Mutating a nanobody against the protein component of ribonuclease P

A phenylalanine on a strand is the only aromatic residue at this site on the ribonuclease P protein component from Alphaproteobacteria. It shares the site with prolines, the end of a helix and loops rich in glycine. None of the binders described here was made or assayed, and their structures and binding effects are all computed.

The target sequence was: MPARPPRLKQRREFQRVAAKGQRAARPGLVLQALPAPGQPLRVGFTTTKKLGNAVTRNRARRRLREAARLLLGDGRTAGFNLVLIGRDATATRDFETLLGDLRGALRQAGVSPAQRVAEPVR

The starting nanobody was: QVKLQESGGGLVQPGGSLRLSCASSVPISSINAMGWYRQAPGKQRELVAGITGRIMTYYADSVKGRFTISRDDAKNTVFLQMNSLTTEDTAVYYCNALLYVGGKNRNYWGQGTQVTVSS

In silico complex, binder last:
């Protein structure tokens, strides 16, 4: 079962990724991606303030967390700080389609799992 | 073994340029992220520049606009072009690679190359 990626939690971290990261927008979400070589993958989740009430915003964040777990939780992606931003459709979009949006955004931003490297010969 | 070998360091005058190289013993197309760190005397090691994938780059604010990181997959080498150098850039520069080996992400480091900016 894929694990949840470690989280970005601090406001300063979200601000840095927003200011310096590459942006990829899809109908179900916006991705911001900042390289962080030498560091593990960390993922932040947020929504715009205008995204309905607290219930709707929480649902959007939960769906984004699950999408990230499924696509990024196998441990093969590292060296990035990512922020996933919920949009109007995030809470209600067909989940397989939302996964496709995340997959496309990751590809557009150049965020890909490393190819498996053969174990070095000693 | 995965090995990183740095080269290109040396002594340079302020305003000068250097190009650091980091050669990898494995294809760099397989690497999650590569980057350059530096450590000045009495300071903590800091991330200077990074490259993930083919085009996504990161630069510390202190070097942005002056340093350029790049990669050449055919040569299995990552470069750091350093222009407009100042004495504040004096440090040992380390290459870092993050690889997915044996089911986990592992950091590999080069031995370091000295860059000294001095009149």
């Amino acid at each position: 079962m894929p694990a949840r990626p470690p989280r970005l939690k601090q406001r300063r971290e979200f601000q840095r990724v927003a200011a310096k990261g590459q942006r990829a927008a899809r109908p179900g979400l916006v991705l911001q991606a900042l390289p962080a070589p030498g560091q593990p993958l960390r993922v932040g989740f947020t929504t715009t303030k205008k995204l309905g009430n607290a219930v709707t915003r929480n649902r959007a964040r939960r769906r984004l967390r699950e999408a990230a777990r499924l696509l990024l939780g196998d441990g093969r992606t590292a060296g990035f700080n990512l922020v996933l931003i919920g949009r109007d459709a995030t809470a209600t979009r067909d989940f397989e389609t939302l996964l496709g949006d995340l997959r496309g955004a990751l590809r557009q931003a150049g965020v890909s799992p490393a190819q498996r490297v053969a174990e070095p010969v000693r | 073994q995965v090995k990183l070998q740095e080269s290109g360091g040396g002594l340079v005058q302020p305003g000068g340029s250097l190009r650091l190289s980091c050669a990898s013993s494995v294809p760099i197309s397989s690497i999650n992220a590569m980057g350059w760190y530096r450590q000045a005397p009495g300071k903590q090691r800091e991330l200077v520049a990074g490259i993930t994938g083919r085009i996504m780059t990161y630069y510390a604010d202190s070097v942005k606009g002056r340093f350029t990181i790049s990669r050449d997959d055919a040569k299995n080498t990552v470069f750091l072009q350093m222009n407009s150098l100042t004495t504040e850039d004096t440090a040992v520069y380390y290459c870092n690679a993050l690889l997915y080996v044996g089911g986990k992400n592992r950091n590999y480091w080069g031995q370091g190359t000295q860059v000294t900016v001095s009149s």

Residues are numbered sequentially along each chain, without an antibody numbering scheme. Every variant was built on the best design so far and compared with it.

The combination of N32Y, T57S and L98F was predicted to be unfavorable. In the binder, Asn32 of CDR1 had rested against target Ala114, Thr57 of CDR2 had grazed target Pro35, and Leu98 of CDR3 had lain on target Ala78. The variant could not be placed confidently. Two new rings may have crowded the interface, but no single mutation could be blamed.

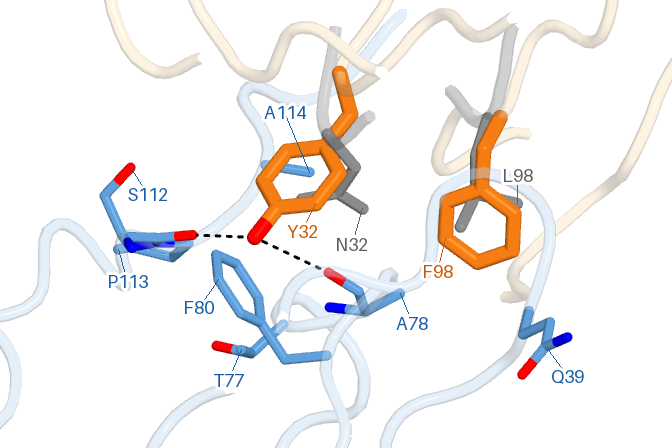
N32Y and L98F near target Ala78, Phe80 and Ala114, with old side chains gray, new ones orange and target residues blue. Each close-up shows one of several predicted models, with close polar atoms joined by dashes; only those that persist from model to model count as bonds in the text.

With S29I, N32L and V101A in the sequence, predicted affinity was lower. Ser29 of CDR1 had just reached target Gln115, while Asn32 met target Ala114 and Val101 of CDR3 met target Val117 and Glu119. No reliable pose emerged, so the cost of making CDR1 more hydrophobic could not be separated from that of shortening Val101.

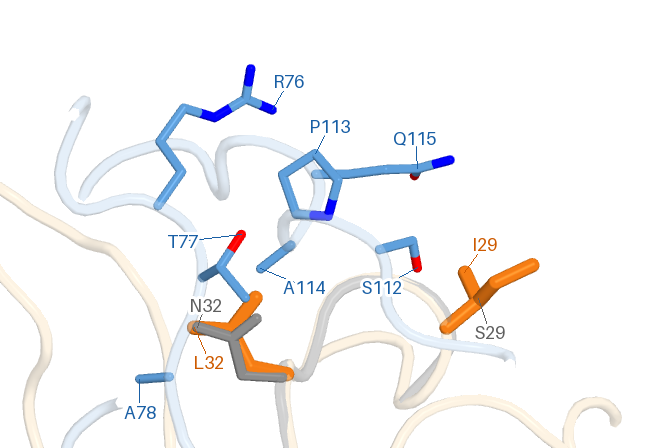
N32L and S29I laid onto the earlier design's pose, near target Ala78, Ala114 and Gln115.

For T52F alone, the prediction was reduced binding. Thr52 of CDR2 had sat against target Phe80. Although two aromatic rings can pair well, the model found no convincing arrangement, suggesting that the larger side chain was not accommodated in this background.

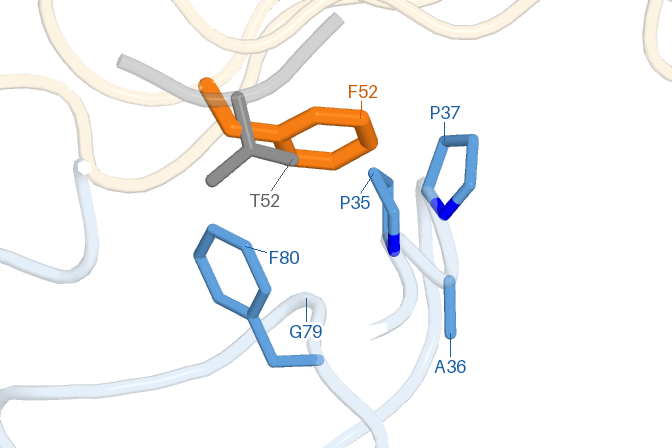
T52F beside target Pro35, Pro37 and Phe80.

The predicted affinity conferred by L98V trailed that of the starting design, and the pose became uncertain. Valine is shorter than leucine and branches nearer the backbone, so it may have failed to reach target Ala78.

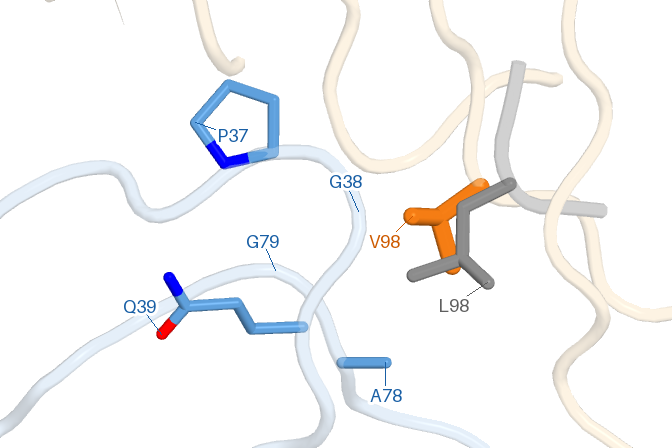
L98V near target Gly38 and Ala78.

The binder bearing S30I was predicted to perform much like the starting design. Ser30 of CDR1 had only brushed target Ala114, Gln115 and Val117. Isoleucine made a firmer hydrophobic contact with Val117, but binder Met56 lost touch with target Ala33, perhaps offsetting the gain. The mutation was not kept.

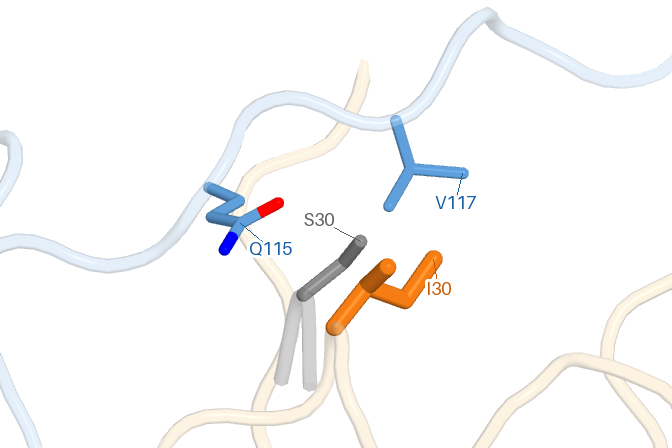
S30I beside target Gln115 and Val117.

Together, S29Y, G50L and Y58F had an unfavorable predicted effect. In CDR2, Gly50 had skimmed target Pro37 and Tyr58 had leaned on target Leu34 and Pro35, while Ser29 lay at the margin of the interface. A leucine may not fit where glycine sat, but with no dependable pose the cause remained open.

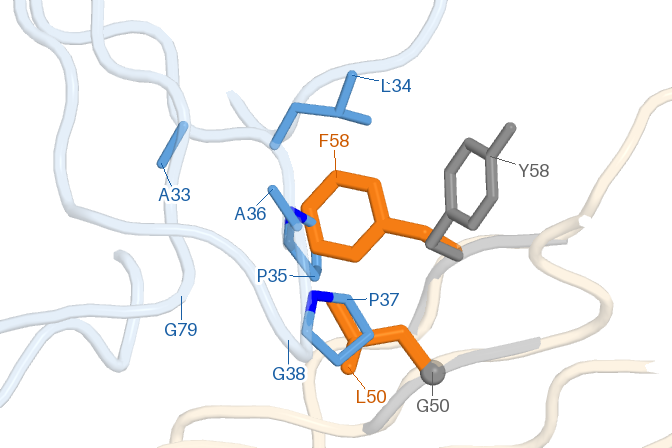
Y58F and G50L laid onto the earlier design's pose, near target Leu34, Pro35 and Pro37.

Once N96D was introduced, computed affinity fell and the complex was no longer well defined. Asn96 of CDR3 had formed a hydrogen bond with the backbone of target Gly38. Aspartate has nearly the same shape, but lacks the amide donor and carries a charge, either of which might disfavor it here.

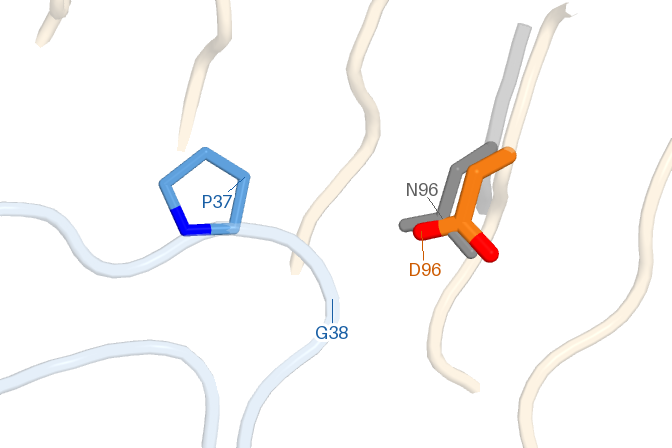
N96D near target Pro37 and Gly38.

The prediction for T52K, Y100V and N107L was weaker binding. Tyr100 of CDR3 had covered target Gly75, Arg76 and Arg116, with a main-chain hydrogen bond to target Val117, and Asn107 of the same loop had touched target Gly38. The variant removed that broad ring and put a charge next to target Phe80. Either change might explain why no trustworthy pose remained, as might the leucine.

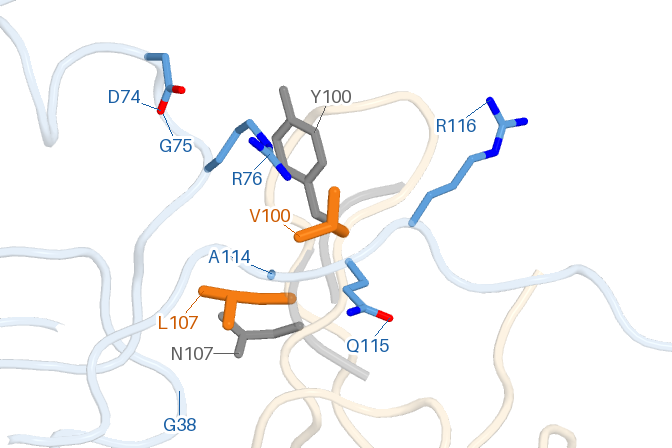
Y100V and N107L near target Gly38, Gly75, Arg76 and Arg116.

Y58F on its own gave a predicted affinity below that of the starting design, again without a clear pose. Only a hydroxyl was removed, and the recognizable role of Tyr58 had been to lie against target Leu34 and Pro35, so its contacts did not explain the loss.

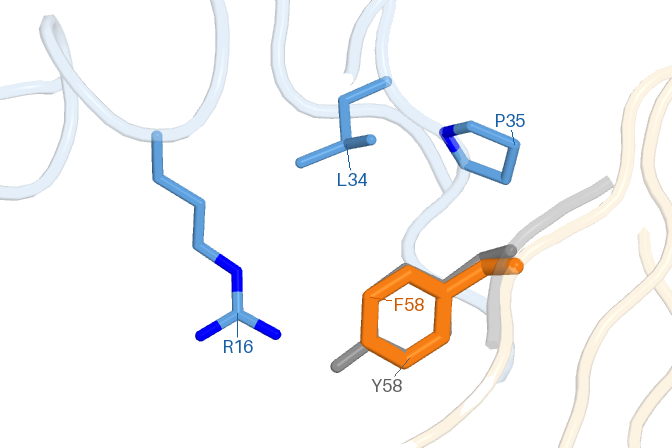
Y58F near target Arg16, Leu34 and Pro35.

The binder carrying I55F outperformed the starting design in the prediction and became the best design so far. Neither side chain at this CDR2 position touched the target consistently. However, the neighboring Arg54 gained a contact with target Gly110, so the ring may have acted indirectly by settling the loop.

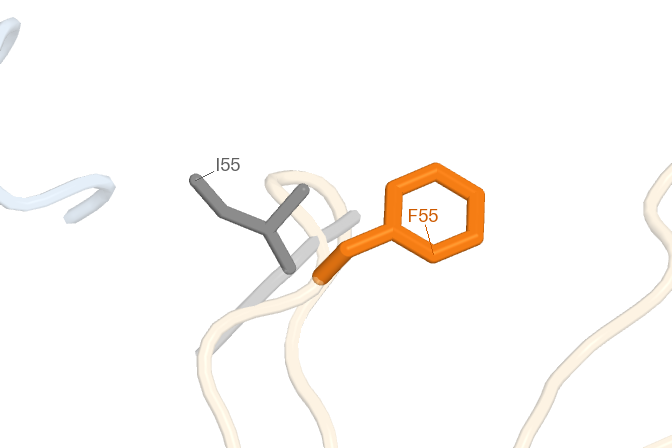
I55F, with no target residue close enough to be drawn.

Y59K, L98Q and V101L were jointly predicted to be unfavorable. Gln98 retained the contact with target Ala78, met target Gly38, and hydrogen-bonded to the target backbone at Gly38, Gln39 and Gly79. Leu101 stayed on target Val117, whereas Lys59 in CDR2 gave up a faint contact with target Lys20. Elsewhere, binder Met56 gained target Ala109, but binder Asn32 lost target Phe80 and Ser112, and binder Arg54 lost target Gly110. The new hydrogen bonds apparently did not compensate.

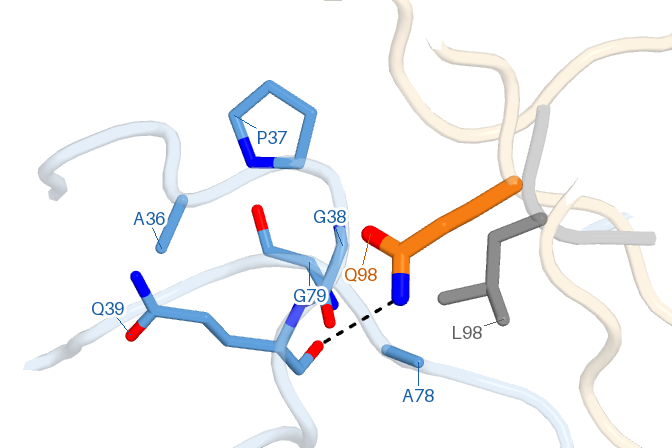
L98Q among target Gly38, Gln39, Ala78 and Gly79.

With I28S, T52F and R54E added, predicted affinity was higher, and all three were carried forward in a shifted pose. Phe52 reached target Pro37 as well as Pro35 and Phe80, a setting suited to an aromatic ring. Glu54 stayed against target Gly110 and formed a main-chain hydrogen bond with it, replacing the bond from Arg54 to the backbone of target Arg107. Ser28 in CDR1, like the isoleucine, made no lasting contact.

In the new pose, binder Phe55 met target Ala109, binder Asn32 moved from target Phe80 and Ser112 to Arg76 and Ala78, and framework Tyr37 lost its bond to the backbone of target Pro37. Since T52F had fared poorly alone, its fit probably depended on Phe55 or the accompanying mutations.

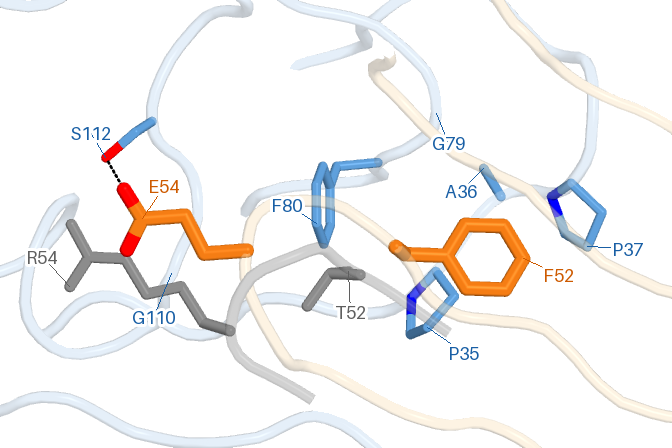
T52F and R54E near target Pro35, Pro37, Phe80 and Gly110.

For S29Y, F55S and N107Y, the model indicated greatly reduced binding and no settled pose. Binder Phe55 had by then lain across target Ala109 and Gly110, a surface that serine is probably too small to cover. Tyrosine also displaced Asn107, which had bonded to the backbone of target Gly38, and the peripheral Ser29. Their separate effects were unresolved.

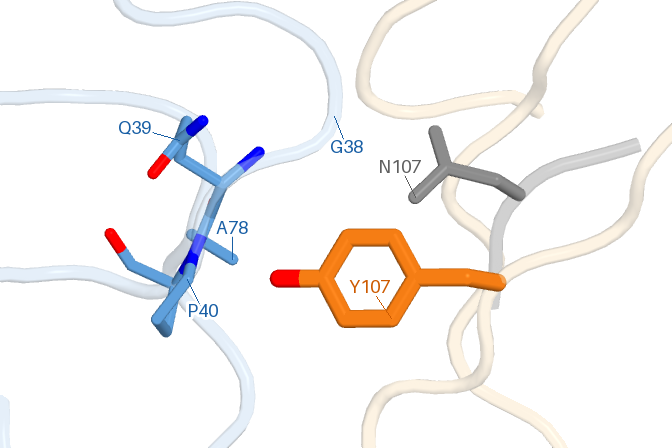
N107Y near target Gly38, Gln39 and Ala78.

The affinity predicted for E54P, Y100N and N105R fell far short of the best design so far, and the pose was lost. Proline has no backbone NH and could have disrupted the bond between binder residue 54 and target Gly110. The other mutations removed the ring lying on target Gly75 and Arg76 and replaced Asn105, a CDR3 residue bonded to the Gly75 backbone. Any of these could have contributed.

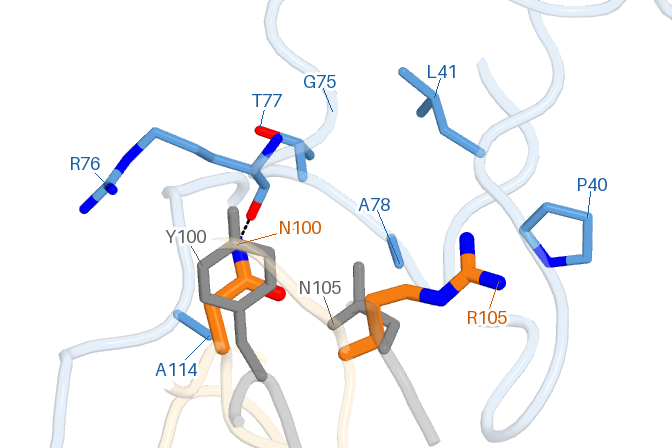
Y100N and N105R near target Gly75, Arg76 and Ala78.

The binder bearing Y58K was predicted to outperform the best design so far and took its place. In the shifted pose, Tyr58 no longer had a stable contact, whereas lysine lay against target Pro37. Its flexible hydrocarbon stem probably reached a surface that the rigid ring missed, and no salt bridge was seen.

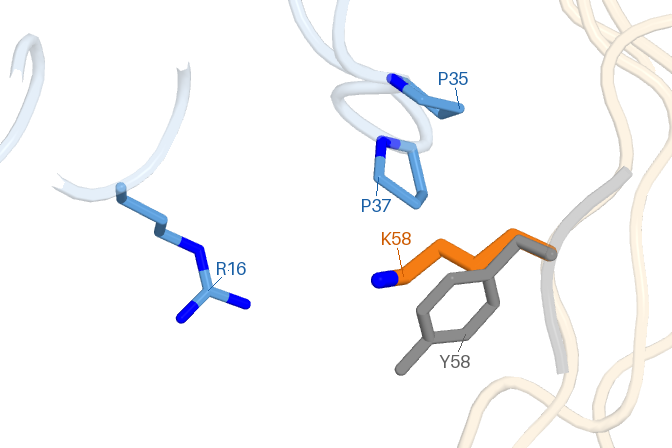
Y58K near target Arg16, Pro35 and Pro37.

N105D was strongly unfavorable in the prediction, leaving no credible pose. Binder Asn105 had hydrogen-bonded to the backbone of target Gly75 and Arg76 while resting on Ala78. Backbone carbonyls need a donor, which an amide supplies and a carboxylate does not, and this probably accounted for the loss.

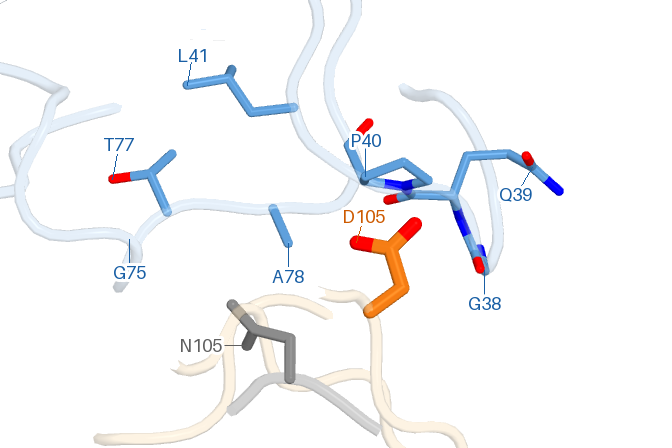
N105D laid onto the earlier design's pose, near target Gly75, Thr77 and Ala78.

Once S29Q was in the sequence, predicted affinity was essentially unchanged, and it was not retained. Ser29 had made no consistent contact, while Gln29 bonded through its backbone to target Arg76. Such a bond at the exposed edge may gain little over one to water.

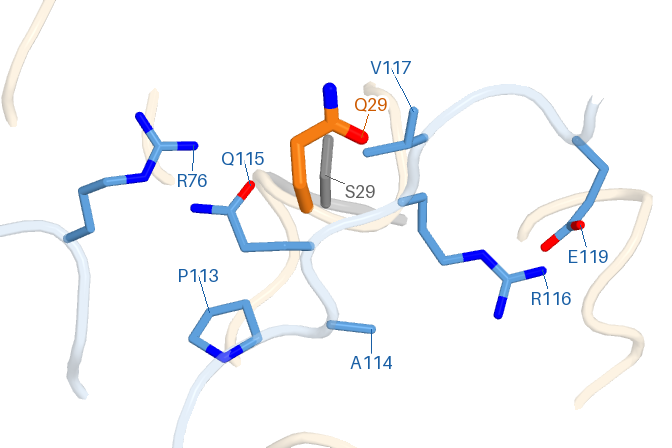
S29Q near target Arg76, Gln115 and Arg116.

The predicted effect of G53T was a large reduction in binding, with no dependable pose. Gly53 of CDR2 had lightly touched target Phe80 and Gly110. A branched side chain may have lacked room there or prevented a backbone conformation that glycine allows.

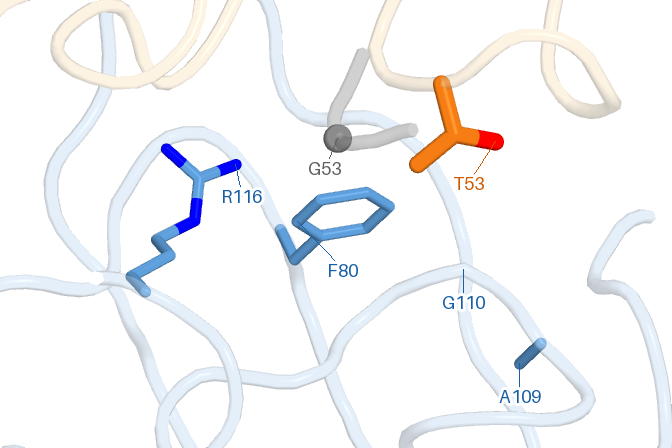
G53T laid onto the earlier design's pose, near target Phe80, Ala109 and Gly110.

The best design overall carried I28S, T52F, R54E, I55F and Y58K. Its predicted binding was far better than that of the start, and its interface was modelled with confidence.

Its sequence was: QVKLQESGGGLVQPGGSLRLSCASSVPSSSINAMGWYRQAPGKQRELVAGIFGEFMTKYADSVKGRFTISRDDAKNTVFLQMNSLTTEDTAVYYCNALLYVGGKNRNYWGQGTQVTVSS

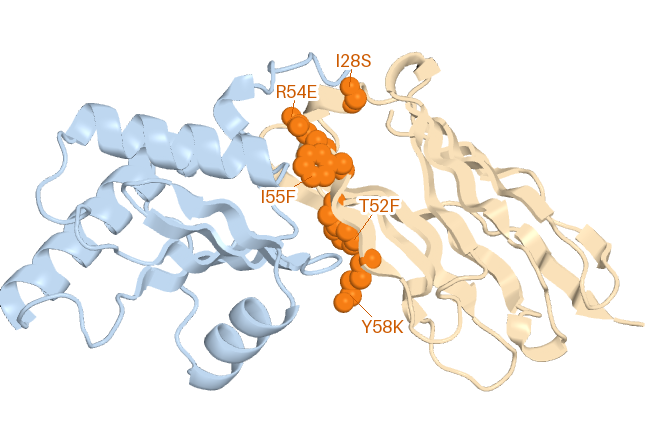
The final complex, with the target pale blue, the binder pale orange and side chains that differ from the start as orange spheres.

On this target, the predictions favor a largely hydrophobic CDR2 over Pro35, Pro37, Phe80, Ala109 and Gly110. In the binder, that meant phenylalanines at 52 and 55, Met56 spanning target Gln22, Pro35, Phe80 and Ala109, and Lys58 joining framework Leu47 on target Pro37. Binder position 53 favored glycine, and position 54 contributed a main-chain hydrogen bond. The ring at 52 was favored only alongside other mutations.

Along the target loops at Gly38 and Gly75 to Ala78, the predictions favor neutral amides that bond to exposed backbone, supplied by binder Asn32, Asn105 and Asn107, with Leu98 and Tyr100 covering the adjoining surface. They argue against aspartate at binder positions 96 and 105, threonine at 53 and shortening Leu98, and they offer little reward for extra contacts at 29 or 30.